The target is protease synthase and sporulation negative regulatory protein PAI 1 from Fructilactobacillus.

Target sequence: MDTEIKKITDTPENVQKLHKMIVDTFWDTYRGSSADQNIADYLQDSYSSEQIATQLQQSNCAFYFIMKDGKVVGYMKLNFADAQTEAYNGDSVEIEKLYVLPSFKRQGLGRKLLEFAETTANQDHAEYLWLGVWCDNDKALAFYHEIGFKQTTTHTFDLGNDPQTDLVMVKKLQK

Starting binder: MTAADKQRLAELHRASGSDEPVRVRTIIDGRDVEADIELKPVLQPDGTKTERYYYKIKAYDLSPPSGPALLWANAIVYVD

This is the structural model for those sequences.
């Protein structure tokens, strides 16, 4: 059984795989929280295949697949420097997306993605990691608390015309 | 979108003289671009404000007949 994390490169196959992962995991997270039209509009507006390809070419952000036995089972997006979605004081790395497919949850794969993010952030000499967690995503909140993230402030994102609240969570890095 | 494009959009907000969110429209590389620009305080990791500010920019290409296409979901430009 082989678990592997690979940086996603800009190829048509990777764009298609990543698009499907984003759509499926977003629905898994937000279905029922807003009207289906709001969710579909957000995905079309923010995560079209063309927009994904554009983001894969940006130098200050990176997407990663996590693979089990050669199959893509999750993904992560890390943002650096001015590609981050908010500016906080000090040097930081943002985990903008961290998802594992539902059938592969509770197998330590999310923890492996997070360990990869911490390693990457330490190599980048960051002082801390931060992320936003949708305020009603109790499972993700519990997971990040267990790993050592602490809730600090909030920010808002628009799910179509339906504003949502994210809780900002921070984990200080020692080195 | 380039670092110079980000700076140009931030300067349009600065020129407005307002602290409120601003929607600007301009031409970038031949494209009709609309950008929402917000001036925000830089926070400490614990959520308290610093004295630094930044512009958060979201930009769209208005040229496609199917409607606005997202060019840049987020861009950060520090206030000097």
């Amino acid at each position: 059984m082989d678990t592997e994390i690979k940086k996603i490169t800009d190829t048509p196959e990777n764009v298609q795989k990543l698009h499907k992962m984003i759509v499926d995991t977003f629905w898994d997270t937000y279905r029922g929280s807003s009207a289906d039209q709001n969710i579909a509009d957000y995905l079309q507006d923010s995560y079209s295949s063309e927009q994904i390809a554009t983001q894969l070419q940006q130098s200050n952000c990176a997407f990663y697949f996590i693979m089990k036995d050669g199959k893509v089972v999750g993904y992560m997006k890390l943002n650096f420097a001015d590609a981050q979605t908010e500016a906080y004081n000090g040097d930081s790395v943002e985990i903008e997306k961290l998802y594992v497919l539902p059938s592969f949850k509770r197998q330590g794969l999310g923890r492996k993605l997070l360990e990869f993010a911490e390693t990457t952030a330490n190599q980048d000499h960051a002082e801390y990691l931060w992320l936003g967690v949708w305020c009603d995503n109790d499972k993700a909140l519990a997971f990040y608390h267990e790993i050592g993230f602490k809730q600090t402030t909030t920010h808002t994102f628009d799910l179509g015309n339906d504003p949502q609240t994210d809780l900002v969570m921070v984990k200080k890095l020692q080195k | 979108m380039t670092a110079a494009d980000k700076q140009r959009l931030a300067e349009l907000h600065r020129a407005s003289g307002s602290d409120e969110p601003v929607r600007v429209r301009t031409i970038i590389d031949g494209r009709d671009v609309e950008a929402d620009i917000e001036l925000k305080p830089v926070l400490q990791p614990d959520g308290t404000k610093t004295e630094r500010y930044y512009y958060k920019i979201k930009a769209y290409d208005l040229s496609p007949p199917s409607g606005p296409a997202l060019l840049w979901a987020n861009a950060i430009v520090y206030v000097d």

All structures and binding effects here are model predictions, and experiments might show something different.

The first trial was V42L, in a binder loop where the valine rested against target A87, Y88 and N89. By the model, the mutant was more likely to bind, and it became the baseline. Leucine touched the same residues, and its extra reach may have filled that surface better.

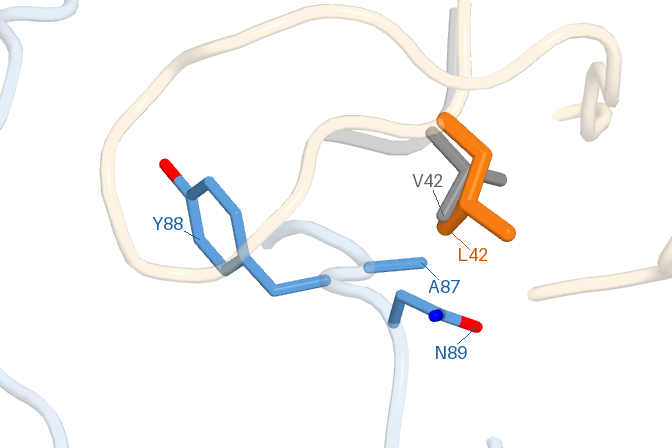
V42L beside target A87, Y88 and N89, with the old side chain gray, the new one orange and target residues blue. In every panel, a dashed line is a polar contact in that particular model; a bond that most other predictions lack is treated as absent in the text.

Next door, L43Y replaced a leucine that lay against target Y88 and made a backbone-to-backbone hydrogen bond with target N89. Predicted binding became less likely, so leucine stayed. Tyrosine kept both interactions, which leaves the drop unexplained by the contacts.

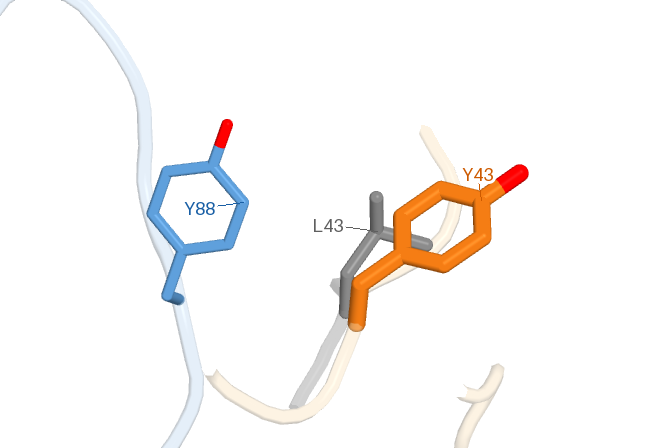
L43Y next to target Y88.

Trial 3 combined two strand mutations, Y54F and I76Q. Y54 had hydrogen bonded to target E86 and the backbone of A87, while I76 had packed on target D82 and E86 and shared a backbone hydrogen bond with D82. The model found the pair much less likely to bind. Both new side chains touched only target A87. Losing the tyrosine hydroxyl and the isoleucine's grip together probably weakened this patch.

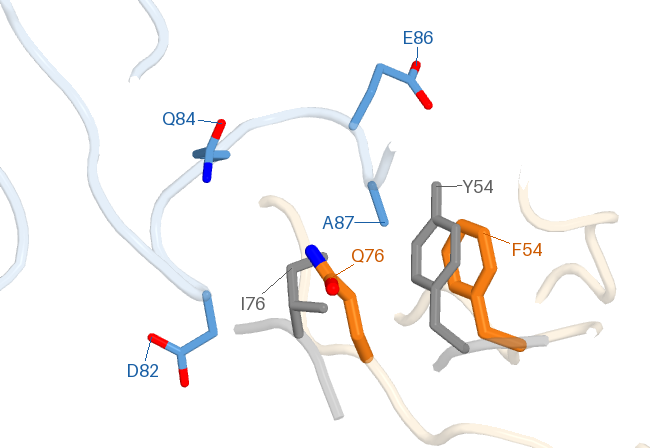
I76Q and Y54F with target D82, Q84, E86 and A87.

N74E and Y78N altered the strand carrying I76, where N74 had touched target Q84 and T85 and Y78 had covered target A87. The predicted chance of binding fell sharply, and the binder could not be placed reliably. A new negative charge near an acidic target loop could be responsible, as could the missing aromatic ring.

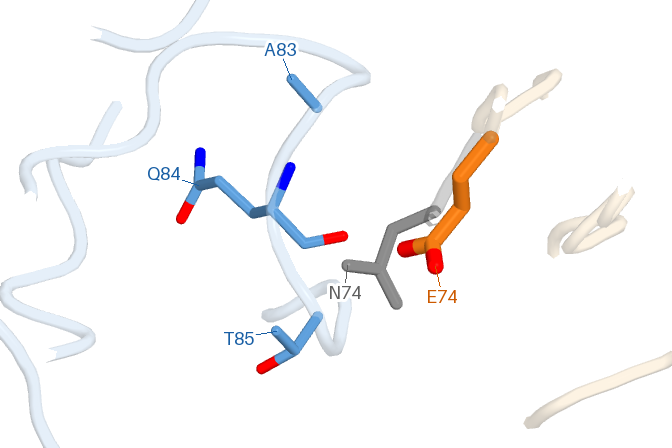
N74E near target A83, Q84 and T85, with the variant overlaid on the earlier design's pose.

Then came P45L with N74A. The loop proline had sat against target Y128 and V170, with a backbone hydrogen bond to target T152, and N74 had met target Q84 and T85. This design was far less likely to bind, by the model, and had no trustworthy pose. Proline's ring may hold the loop in shape, although the trimmed asparagine could matter just as much.

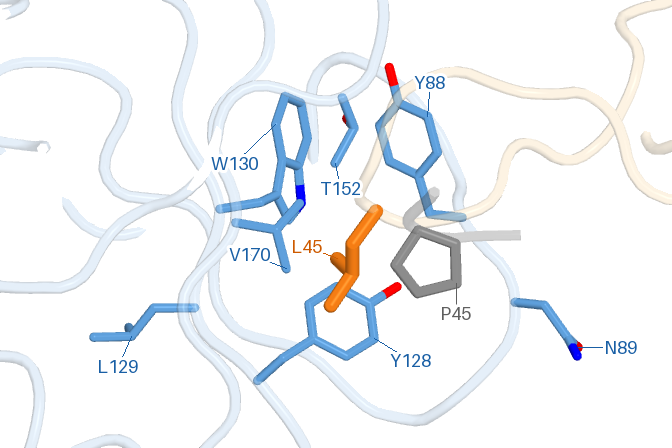
P45L overlaid on the earlier design's pose, with target residues including Y128, T152 and V170.

Trial 6 paired the reversion L42V, against target A87 through N89, with Y54Q, at the tyrosine bonded to target E86 and A87. The model rated binding much less likely and gave no dependable placement. Since the starting binder had docked with valine, the loss of the tyrosine is the stronger suspect, though glutamine was not tested alone.

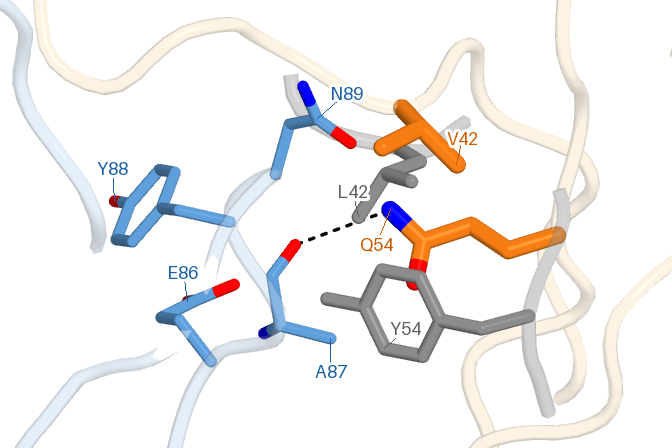
L42V and Y54Q with target E86, A87, Y88 and N89.

L70A and N74L changed a leucine lying on the target helix at Q51 and T54, and the asparagine beside target Q84 and T85. Together they left the binder far less likely to bind in the prediction. A70 reached only Q51 and L74 only T85, so thinner packing at both sites may have contributed.

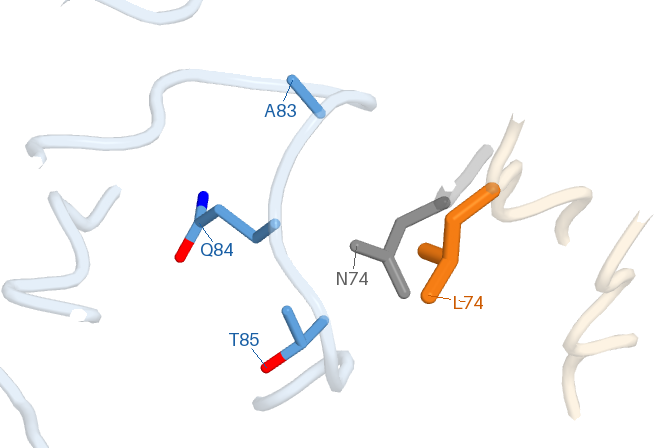
N74L beside target A83, Q84 and T85.

In trial 8, K6R changed a helix lysine that formed a salt bridge with target D82, and A69L enlarged a loop residue with no steady target contact. Binding was less likely, according to the model. Arginine preserved the bridge and leucine gained packing on target E50 and Q51, so the contacts offer no clear reason.

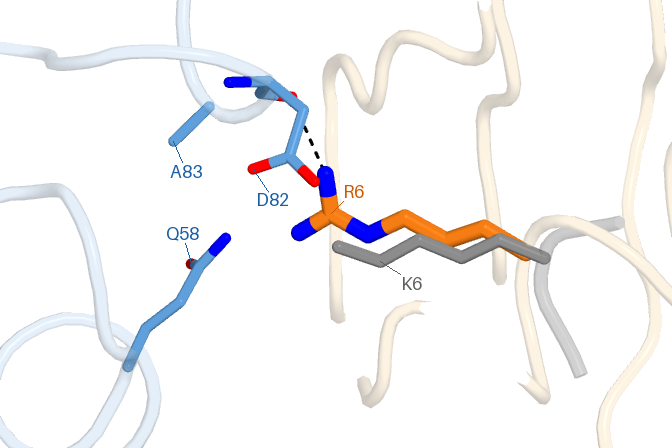
K6R with target Q58, D82 and A83.

L43I and P45K both fell in one binder loop, where L43 had met target Y88 and N89, and P45 had met target Y128, T152 and V170. The modelled likelihood of binding dropped steeply, with no reliable pose. Branching near the backbone at 43 might distort the loop, and lysine is a poor match for the proline's largely nonpolar seat. Both proline replacements came with a second mutation, so its importance remained an inference.

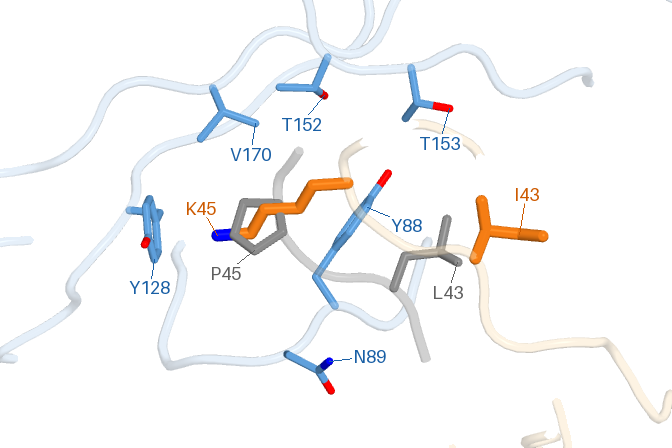
P45K and L43I with target Y88, N89, Y128, T152, T153 and V170.

Trial 10 tested Y54F alone, removing the hydroxyl from the residue bonded to target E86 and the A87 backbone. The model judged it less likely to bind. The ring still packed on A87, but those hydrogen bonds vanished, as did the one between binder I76 and target D82. New contacts from binder Y60 to target D45 did not compensate. The hydroxyl apparently helped position the strand, and the milder drop suggests that I76Q had added to the damage in trial 3.

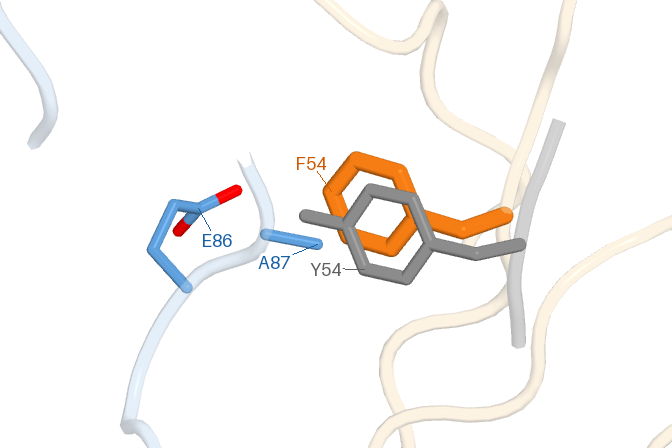
Y54F beside target E86 and A87.

A69P and W72M followed. The alanine had no consistent target partner, and the strand tryptophan only grazed target Q58. This pair was more likely to bind, by the model, and both mutations joined the baseline. P69 brushed target Q51, and the M72 backbone hydrogen bonded to Q58. Binder P68 and L70 also gained packing on target D45 and E50, respectively. A stiffer loop, a slimmer side chain at 72, or both may have let this segment settle against the target.

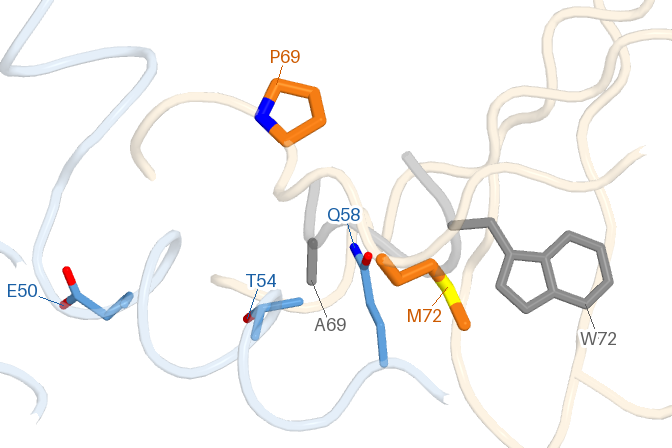
W72M and A69P with target E50, T54 and Q58.

Trial 12 made Q44M, at a loop glutamine that packed against and hydrogen bonded to target N89, and A73G, at a strand alanine barely reaching target Q58. The prediction moved toward less likely binding. Methionine kept the packing without the hydrogen bond, and binder P45 slipped off target V170. Glycine still skimmed Q58 but may have loosened the strand, so either mutation could be at fault.

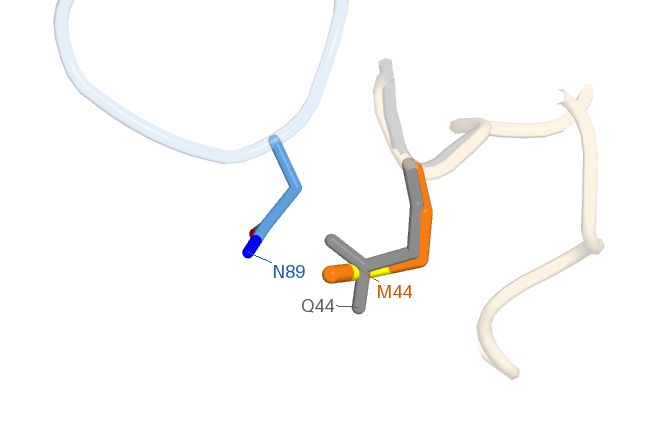
Q44M next to target N89.

L70Y and A73N put polar groups where leucine had packed on target E50 and Q51 and alanine had just brushed target Q58. By the model, the result was less likely to bind. Y70 kept its packing and hydrogen bonded to target T54, and N73 hydrogen bonded to Q58, but binder P68 left target D45. Exposed hydrogen bonds compete with water, so these may have added little.

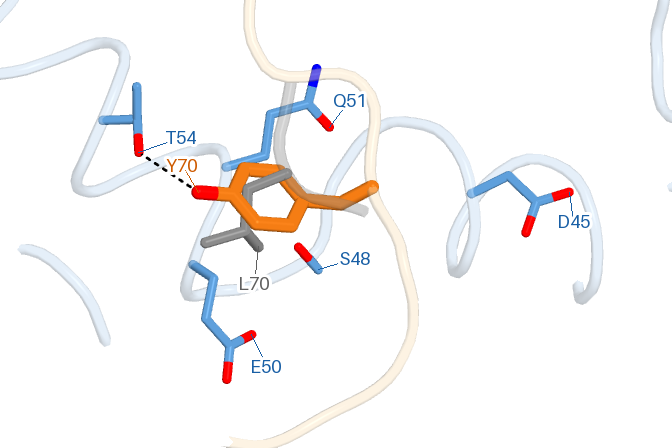
L70Y with target D45, S48, E50, Q51 and T54.

K40D reversed the charge of a strand lysine salt-bridged to target E86, and A73H accompanied it at the alanine near target Q58. The model considered this version less likely to bind. D40 had no steady partner, H73 only grazed target T54 and Q58, and packing on target D45 and E50 was lost. Aspartate may have been repelled by E86 while histidine offered little in return.

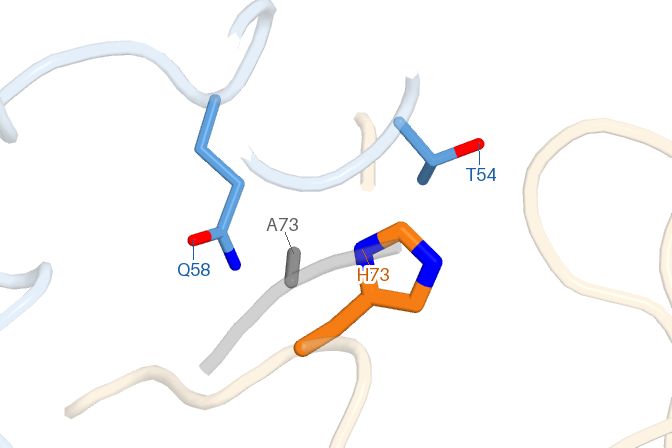
A73H near target T54 and Q58.

Trial 15 applied P69A and M72R, where proline had lightly touched target Q51 and the methionine backbone had bonded to target Q58. Binding became much less likely in the model. A69 made no steady contact, and R72 merely skimmed target Q51, T54 and Q58. Packing on target D45 and E50 disappeared, along with binder Y54's bond to target A87, although binder R31 gained a salt bridge to E50. This looked like an undoing of trial 11, perhaps worsened by the long, charged arginine.

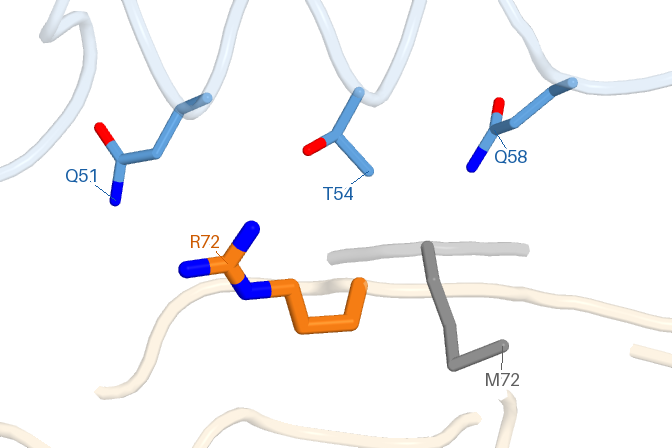
M72R with target Q51, T54 and Q58.

K40Q and A73F again changed the lysine paired with target E86 and the alanine at the edge of target Q58. The model scored the design as more likely to bind, and it became the baseline. Q40 had no steady contact, while F73 packed on target T54 and Q58. The pose shifted, with binder M1 and D29 hydrogen bonding to Q58 and binder R31 forming a salt bridge with target E50, as some earlier helix contacts gave way. A large nonpolar ring plausibly covered this surface better than glycine, asparagine or histidine, and neutral glutamine would avoid repelling E86. Neither mutation was isolated, so the credit belongs to the pair.

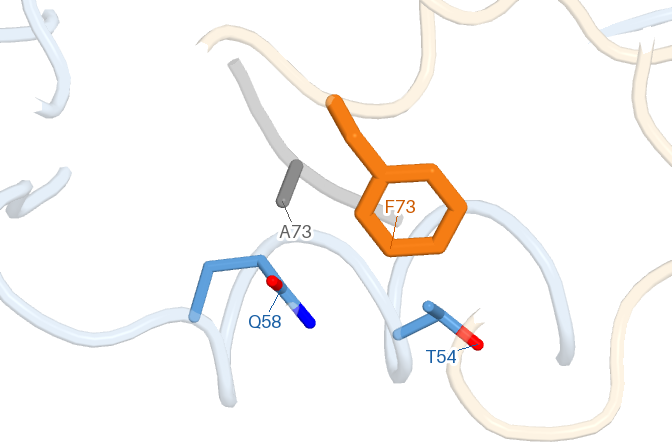
A73F with target T54 and Q58.

I76S shrank the isoleucine that packed on target D82, E86 and A87 and made a backbone hydrogen bond with D82. The mutant was predicted to be less likely to bind. Serine kept that bond but none of the packing. Binder Y78 also left target A87, and binder M1 and D29 lost their bonds to target Q58. As with glutamine earlier, a polar side chain seemed unable to replace isoleucine's branched, nonpolar bulk.

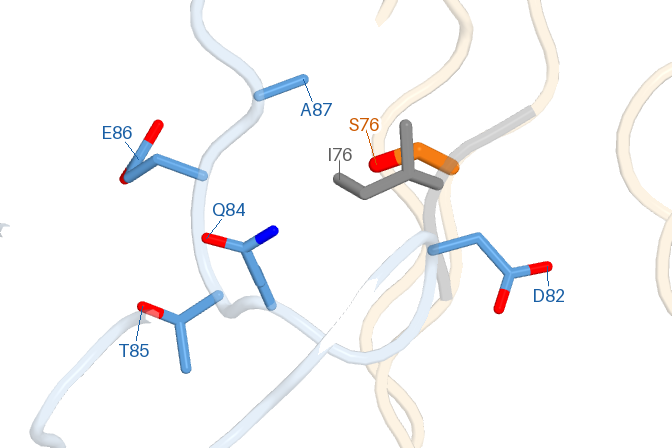
I76S with target D82, Q84, T85, E86 and A87.

S66G removed a loop side chain that barely touched target D41. Here the model's verdict was that binding was less likely. Glycine made no steady contact. So faint an interaction explains little, though added loop flexibility is a possible cause.

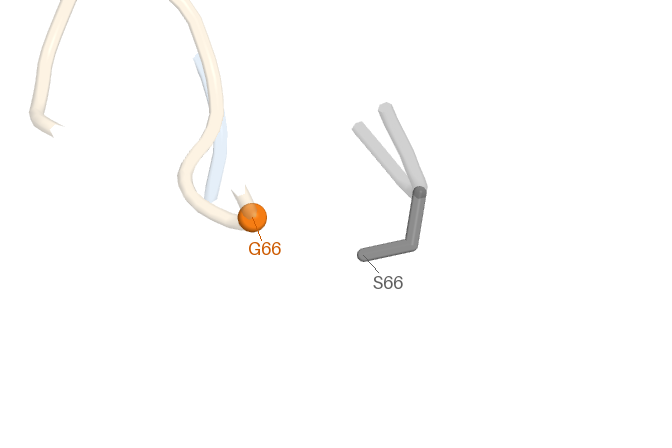
S66G, with the old binder overlaid on the new pose and no target residue near enough to draw.

The best design overall was therefore the one from trial 16, carrying K40Q, V42L, A69P, W72M and A73F. By the model, it was far more likely to bind than the starting binder, and its interface was predicted with confidence.

Final binder: MTAADKQRLAELHRASGSDEPVRVRTIIDGRDVEADIELQPLLQPDGTKTERYYYKIKAYDLSPPSGPPLLMFNAIVYVD

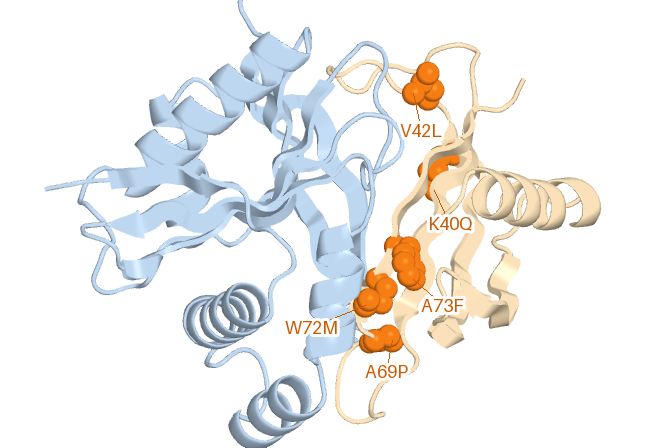
The final complex, with the target pale blue, the binder pale orange and side chains that differ from the start as orange spheres.

For this target, the predictions favor close packing and well-placed hydrogen bonds along its D82 to N89 loop. On the binder, that means leucines at 42 and 43, a tyrosine with its hydroxyl at 54, and a branched nonpolar residue at 76, with K6 and K56 countering target D82 and E86. Binder Q44, P45, N74 and Y78 also look worth keeping, although they were only changed in pairs.

Along the target's helical face from Q51 toward Q58, the predictions favor nonpolar binder side chains at L70, M72 and F73, with proline at 69. They argue against small or polar replacements at 76, glycine at 66 and, less certainly, acids at 40 or 74 and arginine at 72. Extra contacts alone were a poor guide, since several variants gained them and were still predicted to be less likely to bind.